# Nanobody mutations against a Blepharisma glutaredoxin domain

The target is a glutaredoxin domain-containing protein from Blepharisma stoltei, possibly just one domain of it. The binder is a 125-residue nanobody.

Target sequence: MGCYCSGEDRHSDFHGCVNPFVQVVNDQIKEYDVIIYSKSKDEKSFEAKNLLRKYSIAFEYFELDKLNDDNQVHCVLVELTEKRHPPYIFINGKFWGGIVELQKGLESGEIKALLA

Starting nanobody: EVQLVESGGGLVQPGGSLRLSCAASGFTFSNADMAWFRQAPGKEREGVSGIVIKWGMTYYADSVKGRFTISSDNAKNTVYLQMNSLRPEDTAVYYCARADTIGGGDLIEEYFDYWGKGTLVTVSS

Modelled complex:
Amino acid sequence: MGCYCSGEDRHSDFHGCVNPFVQVVNDQIKEYDVIIYSKSKDEKSFEAKNLLRKYSIAFEYFELDKLNDDNQVHCVLVELTEKRHPPYIFINGKFWGGIVELQKGLESGEIKALLA
Amino acid sequence: EVQLVESGGGLVQPGGSLRLSCAASGFTFSNADMAWFRQAPGKEREGVSGIVIKWGMTYYADSVKGRFTISSDNAKNTVYLQMNSLRPEDTAVYYCARADTIGGGDLIEEYFDYWGKGTLVTVSS
Repeated sequence: MGCYCSGEDRHSDFHGCVNPFVQVVNDQIKEYDVIIYSKSKDEKSFEAKNLLRKYSIAFEYFELDKLNDDNQVHCVLVELTEKRHPPYIFINGKFWGGIVELQKGLESGEIKALLA
Repeated sequence: EVQLVESGGGLVQPGGSLRLSCAASGFTFSNADMAWFRQAPGKEREGVSGIVIKWGMTYYADSVKGRFTISSDNAKNTVYLQMNSLRPEDTAVYYCARADTIGGGDLIEEYFDYWGKGTLVTVSS
């Protein structure tokens, strides 16, 4: 029985439950300068990727709704970031935020400076 | 230099099973995004399943989810597609494809730069 992260009020803690993707997600965040966890039919996820392409910033991404993982990667991200909905954007190993935070950081030049 | 060789296709009855193999060479297998696509007669080629080898993360088209399983044997540089509960609409030429750049499990044909020649799967009574 896997770990679950539900928005339903019936969510119960699984004492001793270990999500098998915790280490994988943490390793991915460290591996790539920019990584997005996205959803394939989510407008904000699409906008985030296009914005990075507009600024010619290389990035890696994973489509949460396409993964065959019982939504467990998404669960790790919710716990790690306290953000419920994609996109989840990490830059240089740190959680940056979603589309709003990305846009601000690109417009200000802060993200380009961090990646230089 | 990059070579992708599919095998395992054939004729099978509805409800049957087949296992396809894709032997890969000419690149660093562990960094690849590998996928199976298929093209039925008179139709556009469509994505079936993908695997991000480095992370062991797998992806499936909705039409095959629960029936098909993609896997790899990294020591043999080989990707497999186990196809169960086959239906006549699964009849197609199945292609192995590789992307050097991780596409996040996107089964979009344009992301894949190398292709095998395909192996025919026919599901018919």

Numbering runs sequentially along each chain, without an antibody scheme. The target's site includes a strand from Glu60 to Glu63, a helix carrying Asp27, Gln28 and Glu31, and the loop residues Tyr32, Leu67 and Asn68. At the start, the nanobody's CDR3 lies along the strand, while CDR2 reaches the helix, the loops and target Phe62.

All structures and effects here are computed: a prediction, not an experiment, decides each outcome. Each design mutates the running best, initially the starting nanobody, and is compared with it. Mutations are always in the binder.

## Gly104Ala

Gly104 in CDR3 forms backbone hydrogen bonds with target Tyr61 and Glu63. With alanine here, predicted affinity is essentially unchanged, and the starting nanobody remains the running best. The methyl group packs on target Phe62, and binder Ile102 and Tyr111 gain hydrogen bonds to target Glu60 and Arg53. Position 104 loses its own backbone bonds, however, which may cancel these gains.

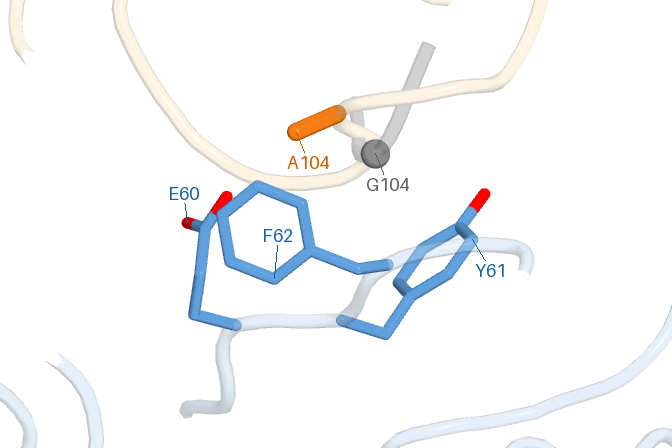
Gly104Ala near target Glu60, Tyr61 and Phe62, with the old side chain gray, the new one orange and target residues blue. Only one of the repeated predictions is pictured each time, with dashes for its possible hydrogen bonds; a bond that most other predictions lack is treated as absent in the text.

## Gly103Val and Gly104Ala

The same alanine is paired with valine in place of Gly103, whose backbone hydrogen-bonds to target Tyr61. Predicted affinity rises sharply, making this the running best.

Val103 packs on Tyr61, while Ala104 touches Phe62 and keeps both backbone bonds. Binder Ile102 adds packing on target Tyr32 and hydrogen bonds from its backbone to Glu60 and Tyr61. Since alanine alone changed little, valine appears to be the key, alone or in partnership with it. Its branched side chain probably encourages an extended backbone that pairs with the target strand.

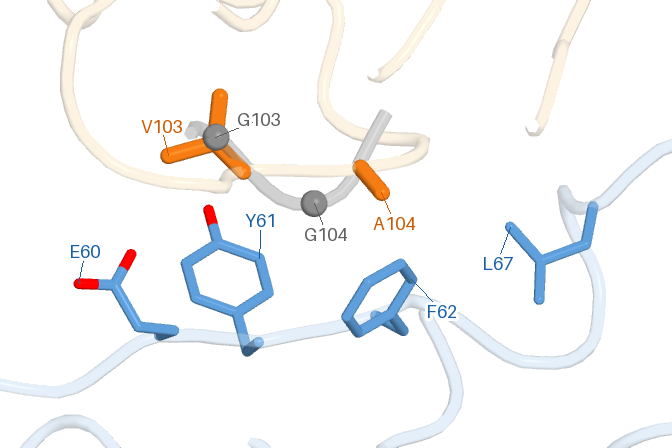
Gly103Val and Gly104Ala beside target Glu60, Tyr61, Phe62 and Leu67.

## Val103Met and Gly105Lys

Val103 rests on target Tyr61, and Gly105 only grazes Glu63 and Lys66. The calculation strongly disfavors the pair of mutations, so both are dropped. The nanobody can no longer be placed reliably on the target. Losing valine's branching or crowding position 105 could be responsible, but the two cannot be separated.

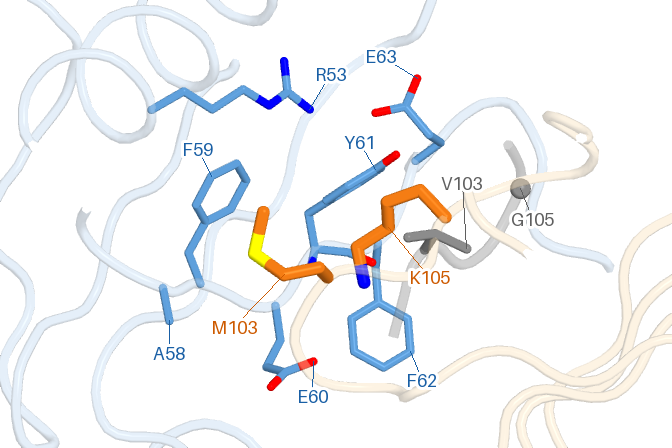
Val103Met and Gly105Lys laid onto the earlier design's pose, along target Ala58 to Glu63.

## Ile102Glu

Ile102 packs on target Tyr32 and Phe62, and its backbone bonds to Glu60 and Tyr61. The predicted effect of glutamate is strongly negative, and isoleucine stays. Glu102 retains only a faint contact with Tyr61. A carboxylate is probably a poor match for two aromatic rings, especially with the acidic Glu60 nearby.

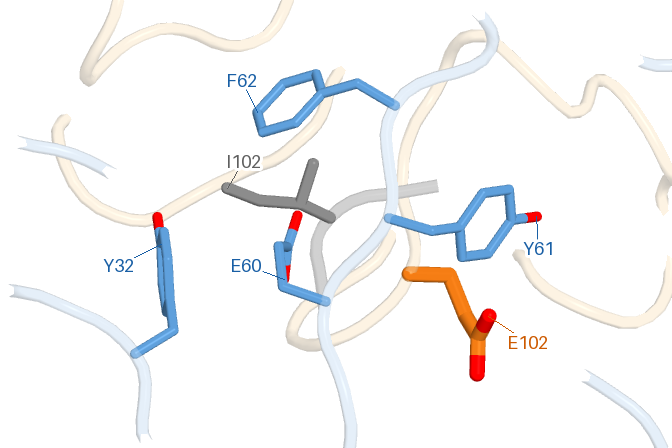
Ile102Glu among target Tyr32, Glu60, Tyr61 and Phe62.

## Trp55Phe

In CDR2, Trp55 lies against target Asp27, Gln28, Glu31 and Tyr32, and hydrogen-bonds to Tyr32. Predicted affinity falls steeply with phenylalanine, which is not kept. The smaller ring touches the same residues plus Val24, but the hydrogen bond disappears. This suggests that the site needs the indole's NH, its breadth, or both.

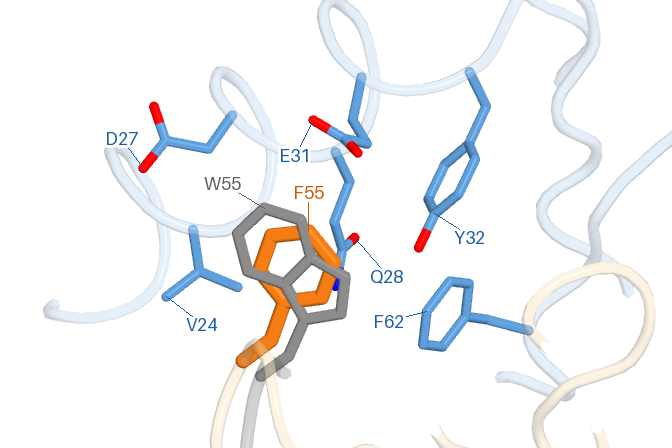
Trp55Phe against target Val24, Asp27, Gln28, Glu31, Tyr32 and Phe62.

## Asp33Glu

Asp33 in CDR1 has no consistent contact with the target. Lengthening it to glutamate is favored by the calculation, and the design becomes the running best. Glu33 makes no consistent contact either, although binder Trp55 now packs on target Phe62. An indirect effect on the neighboring loops is possible, but the contacts do not establish a cause.

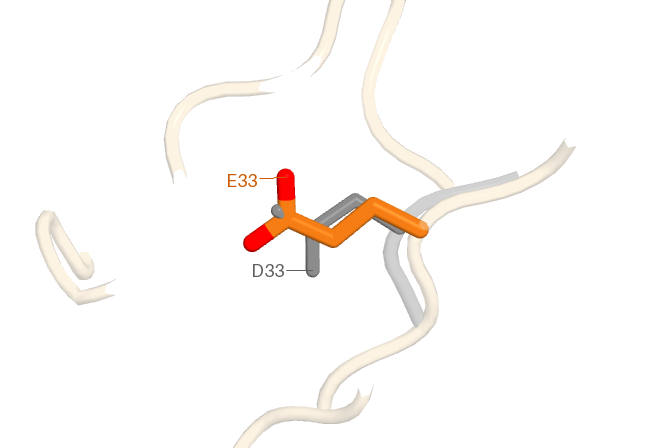
Asp33Glu, with no target residue close enough to be drawn.

## Ile102Pro and Ala104Gly

Ile102 packs on target Tyr32, Glu60 and Phe62 and pairs with the Tyr61 backbone. Ala104 touches Phe62 and pairs with Tyr61 and Glu63. Together the mutations lower predicted affinity greatly, and neither is adopted.

Pro102 touches only Phe62, and Gly104 bonds only to Glu63, so both backbone links to Tyr61 are gone. Proline lacks a backbone NH and could well disrupt strand pairing, though this design does not isolate it.

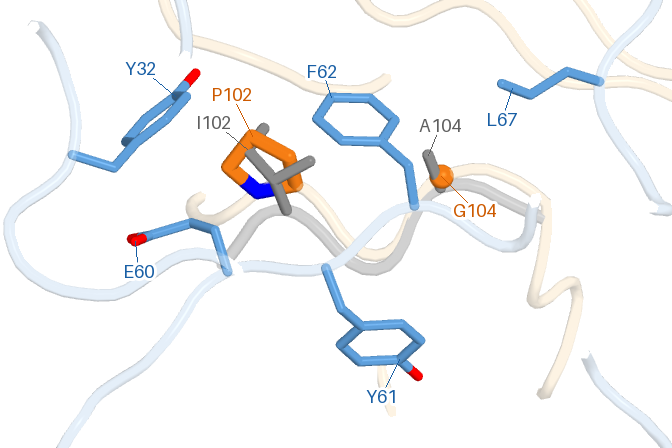
Ile102Pro and Ala104Gly near target Tyr32, Glu60, Tyr61, Phe62 and Leu67.

## Ile102Val

Valine trims one carbon from the side chain that touches target Tyr32, Glu60 and Phe62. The predicted effect is neutral, and the running best keeps isoleucine. Val102 preserves that packing and the backbone bond to Tyr61, although binder Tyr111 loses its bond to target Arg53. A branched, nonpolar side chain seems to matter more than the extra carbon.

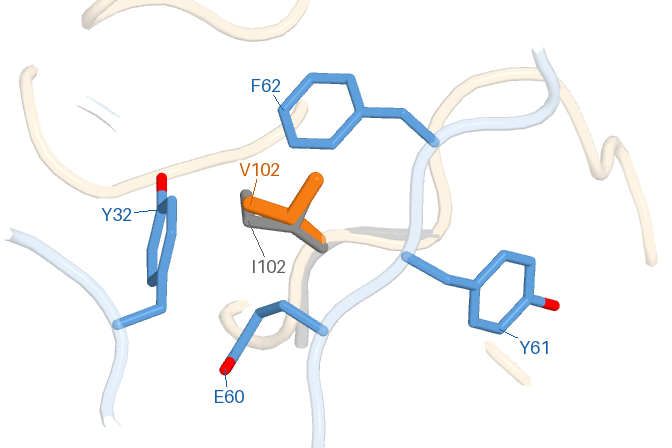
Ile102Val beside target Tyr32, Glu60, Tyr61 and Phe62.

## Gly105Trp

Gly105, which just brushes target Glu63 and Lys66, becomes the largest residue available. Predicted affinity drops a long way, so glycine remains.

Trp105 packs on target Tyr61, Phe62, Glu63 and Leu67 and hydrogen-bonds to the Tyr61 backbone, while binder Asp106 gains a salt bridge to Lys66. However, Ile102 loses its backbone bond to Tyr61 and its packing on Glu60 and Phe62. The new ring apparently displaces more valuable contacts than it supplies.

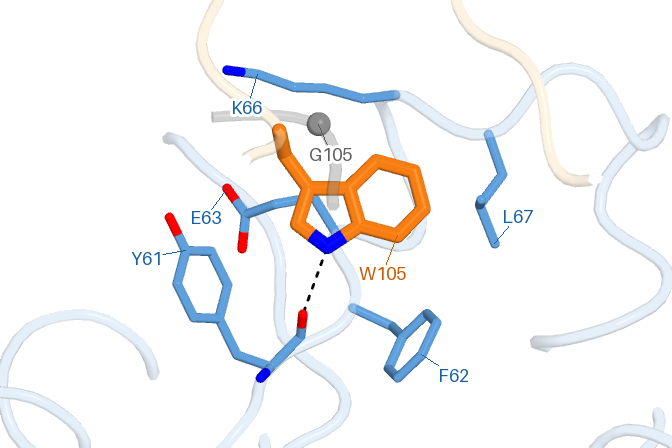
Gly105Trp near target Tyr61, Phe62, Glu63, Lys66 and Leu67.

## Thr101Arg

Thr101 in CDR3 sits at the edge of the interface, lightly touching target Phe59 and Glu60. With arginine, predicted affinity rises, and this becomes the running best. Arg101 packs on target Ala58, plausibly extending the interface with its longer reach. Its positive charge may also suit the nearby Glu60, but no salt bridge appears.

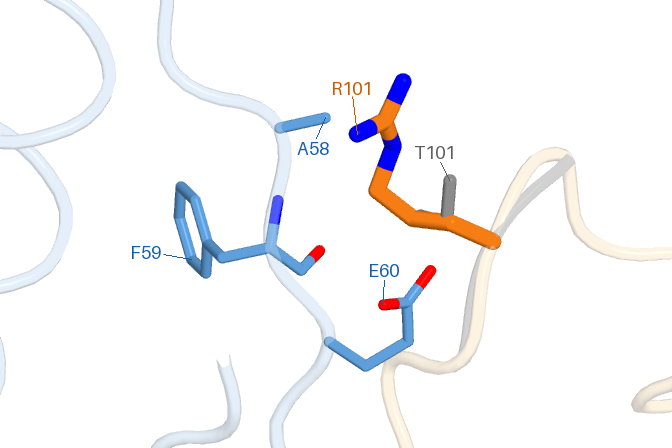
Thr101Arg beside target Ala58, Phe59 and Glu60.

## Ala104Leu

Ala104 touches target Phe62 and pairs with the backbone of Tyr61 and Glu63. Leucine is heavily disfavored by the calculation and is discarded. It keeps those contacts and reaches Leu67, but binder Val52 and Trp55 leave Phe62, and Thr58 loses its backbone bond to target Asn68. The extra bulk probably pushes CDR2 out of position.

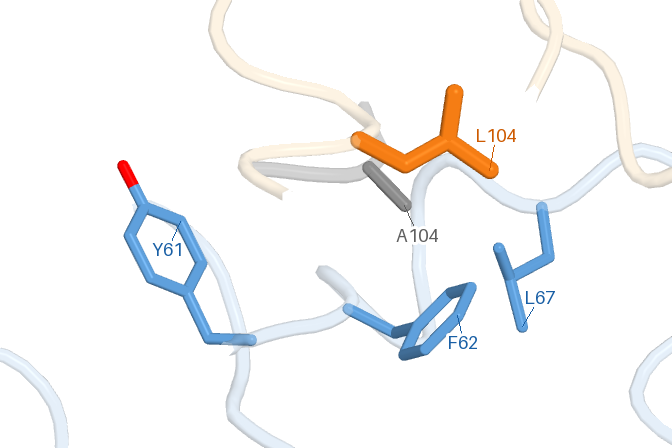
Ala104Leu beside target Tyr61, Phe62 and Leu67.

## Trp55Glu

Trp55 now covers target Asp27, Gln28, Glu31, Tyr32 and Phe62, with its hydrogen bond to Tyr32. Glutamate has a large negative predicted effect, and tryptophan is retained. No dependable bound arrangement emerges. The mutation removes the indole and would put a negative charge near Asp27 and Glu31, both likely penalties.

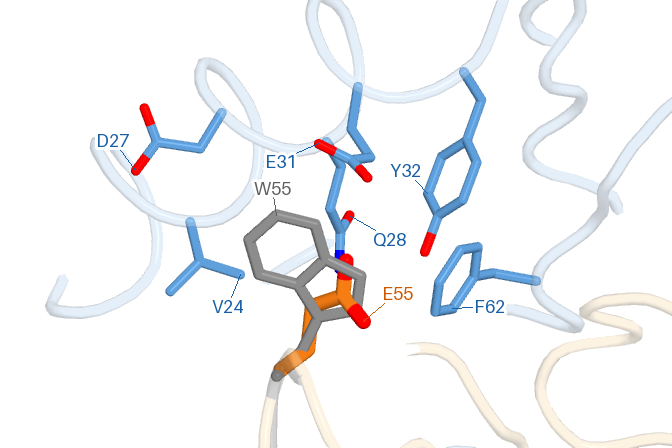
Trp55Glu laid onto the earlier design's pose, near target Asp27, Gln28, Glu31, Tyr32 and Phe62.

## Ile102Arg

Arginine replaces the isoleucine that packs on target Tyr32, Glu60 and Phe62 and pairs with Tyr61. Predicted affinity falls markedly, leaving the running best unchanged. Arg102 touches only Glu60, without a salt bridge. Binder Val52 also loses Phe62, and Arg101 loses Ala58. With both charges disfavored and valine tolerated, this position appears to need compact, nonpolar packing.

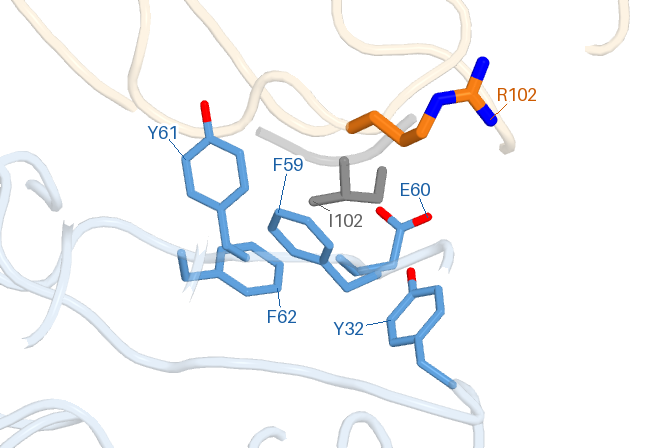
Ile102Arg among target Tyr32, Phe59, Glu60, Tyr61 and Phe62.

## Val52Met and Met57Val

These CDR2 residues exchange identities. Both touch target Phe62, and Met57 also reaches Leu67. The predicted effect is severely negative, and the swap is rejected. The model finds no convincing placement for the binder. Overall composition is unchanged, so shape around Phe62 probably matters, though either mutation could be the cause.

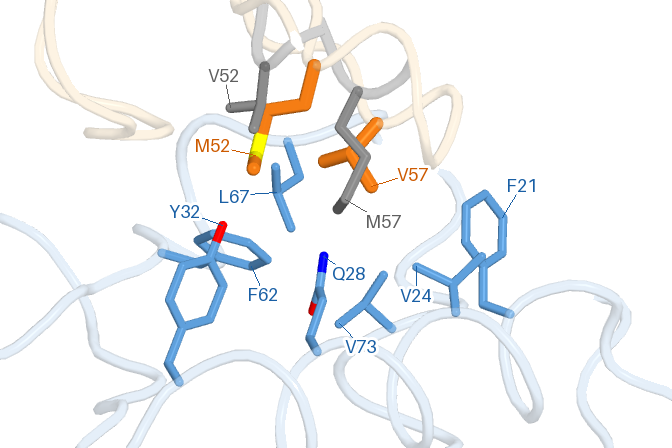
Val52Met and Met57Val near target Phe21, Tyr32, Phe62 and Leu67.

## Ala104Gly

This time the methyl group touching target Phe62 is removed on its own. Predicted affinity holds about level, and alanine stays in the running best. Gly104 keeps both backbone bonds to Tyr61 and Glu63, although it and Trp55 no longer pack on Phe62. The methyl seems dispensable, which points to proline as the main problem in the earlier pairing with Ile102Pro.

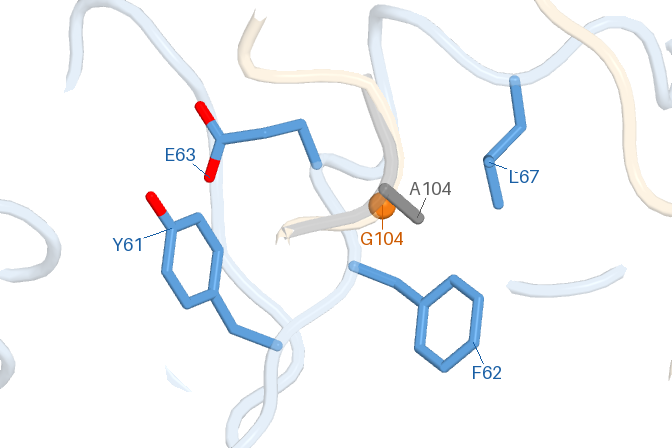
Ala104Gly beside target Tyr61, Phe62, Glu63 and Leu67.

## Lys54Tyr

Lys54 in CDR2 packs on target Glu31 and forms a salt bridge with it. The calculation weighs heavily against tyrosine, so lysine stays. The variant's position on the target is uncertain. Losing the charge pair is a likely reason, although the rigid ring might also fit poorly.

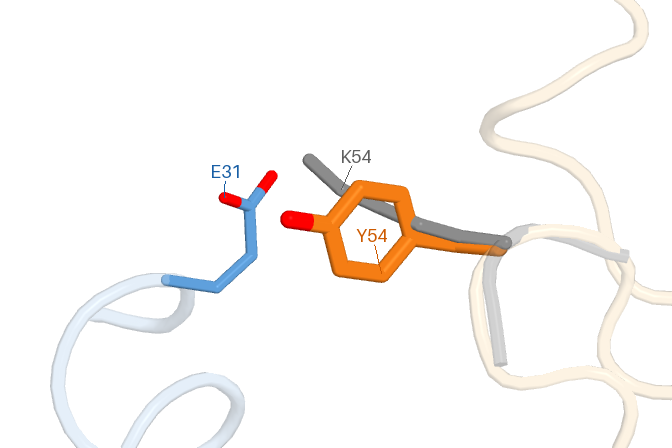
Lys54Tyr laid onto the earlier design's pose, beside target Glu31.

## Ala104Met and Gly105Asn

Ala104 touches target Phe62 and pairs with Tyr61 and Glu63, while Gly105 skims Glu63 and Lys66. Enlarging both brings a large fall in predicted affinity, and neither mutation is kept.

Met104 packs on Tyr61 but loses both backbone bonds, and Asn105 hardly reaches Tyr61 and Glu63. Binder Lys54, Trp55 and Arg101 each lose a packing contact. Crowding is a plausible explanation, but it cannot be assigned to either residue.

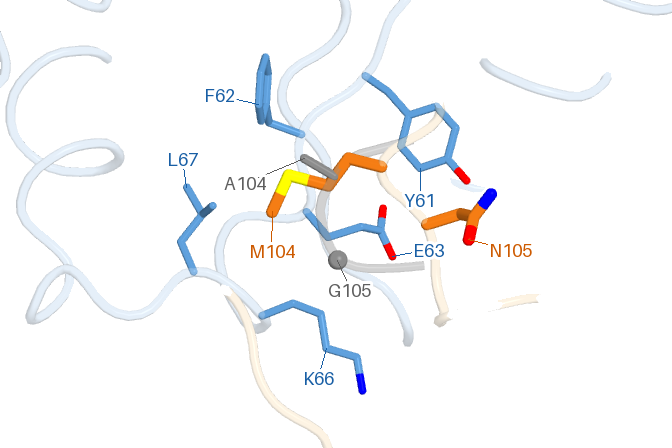
Ala104Met and Gly105Asn near target Tyr61, Phe62, Glu63, Lys66 and Leu67.

## The resulting nanobody

The best design overall carries Asp33Glu, Thr101Arg, Gly103Val and Gly104Ala. The calculation favors it strongly over the start and models its interface with confidence.

Final sequence: EVQLVESGGGLVQPGGSLRLSCAASGFTFSNAEMAWFRQAPGKEREGVSGIVIKWGMTYYADSVKGRFTISSDNAKNTVYLQMNSLRPEDTAVYYCARADRIVAGDLIEEYFDYWGKGTLVTVSS

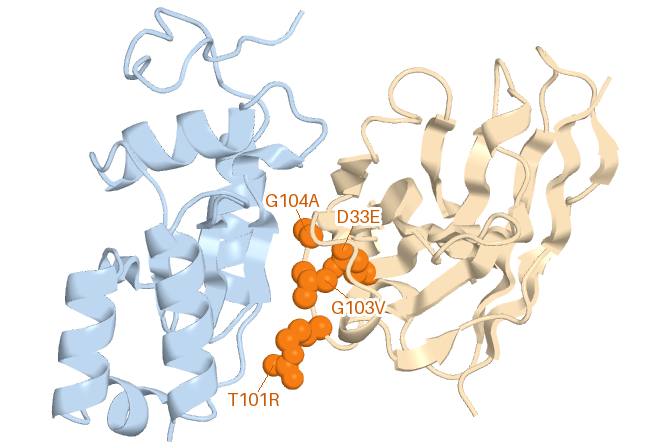
The whole final complex, with the target pale blue, the binder pale orange and side chains that differ from the start as orange spheres.

## What this target wants

The predictions favor a CDR3 that pairs, backbone to backbone, with target Tyr61 and Glu63 through binder positions 102 and 104. Position 102 suits isoleucine or valine against Tyr32 and Phe62, and valine at 103 covers Tyr61. Position 104 accepts alanine or glycine, while every design that replaces Gly105 is disfavored. At the edges, the calculation prefers arginine at 101 and, for unclear reasons, glutamate at 33.

In CDR2, the favored arrangement keeps Trp55 against the helix and bonded to target Tyr32, Lys54 paired with Glu31, and Val52 and Met57 around Phe62.

The predictions argue against charge or proline at 102, bulk at 104 or 105, and loss of the indole at 55 or the lysine at 54. A larger side chain that adds contacts can still lower predicted affinity when strand pairing or CDR2 packing is lost along the way.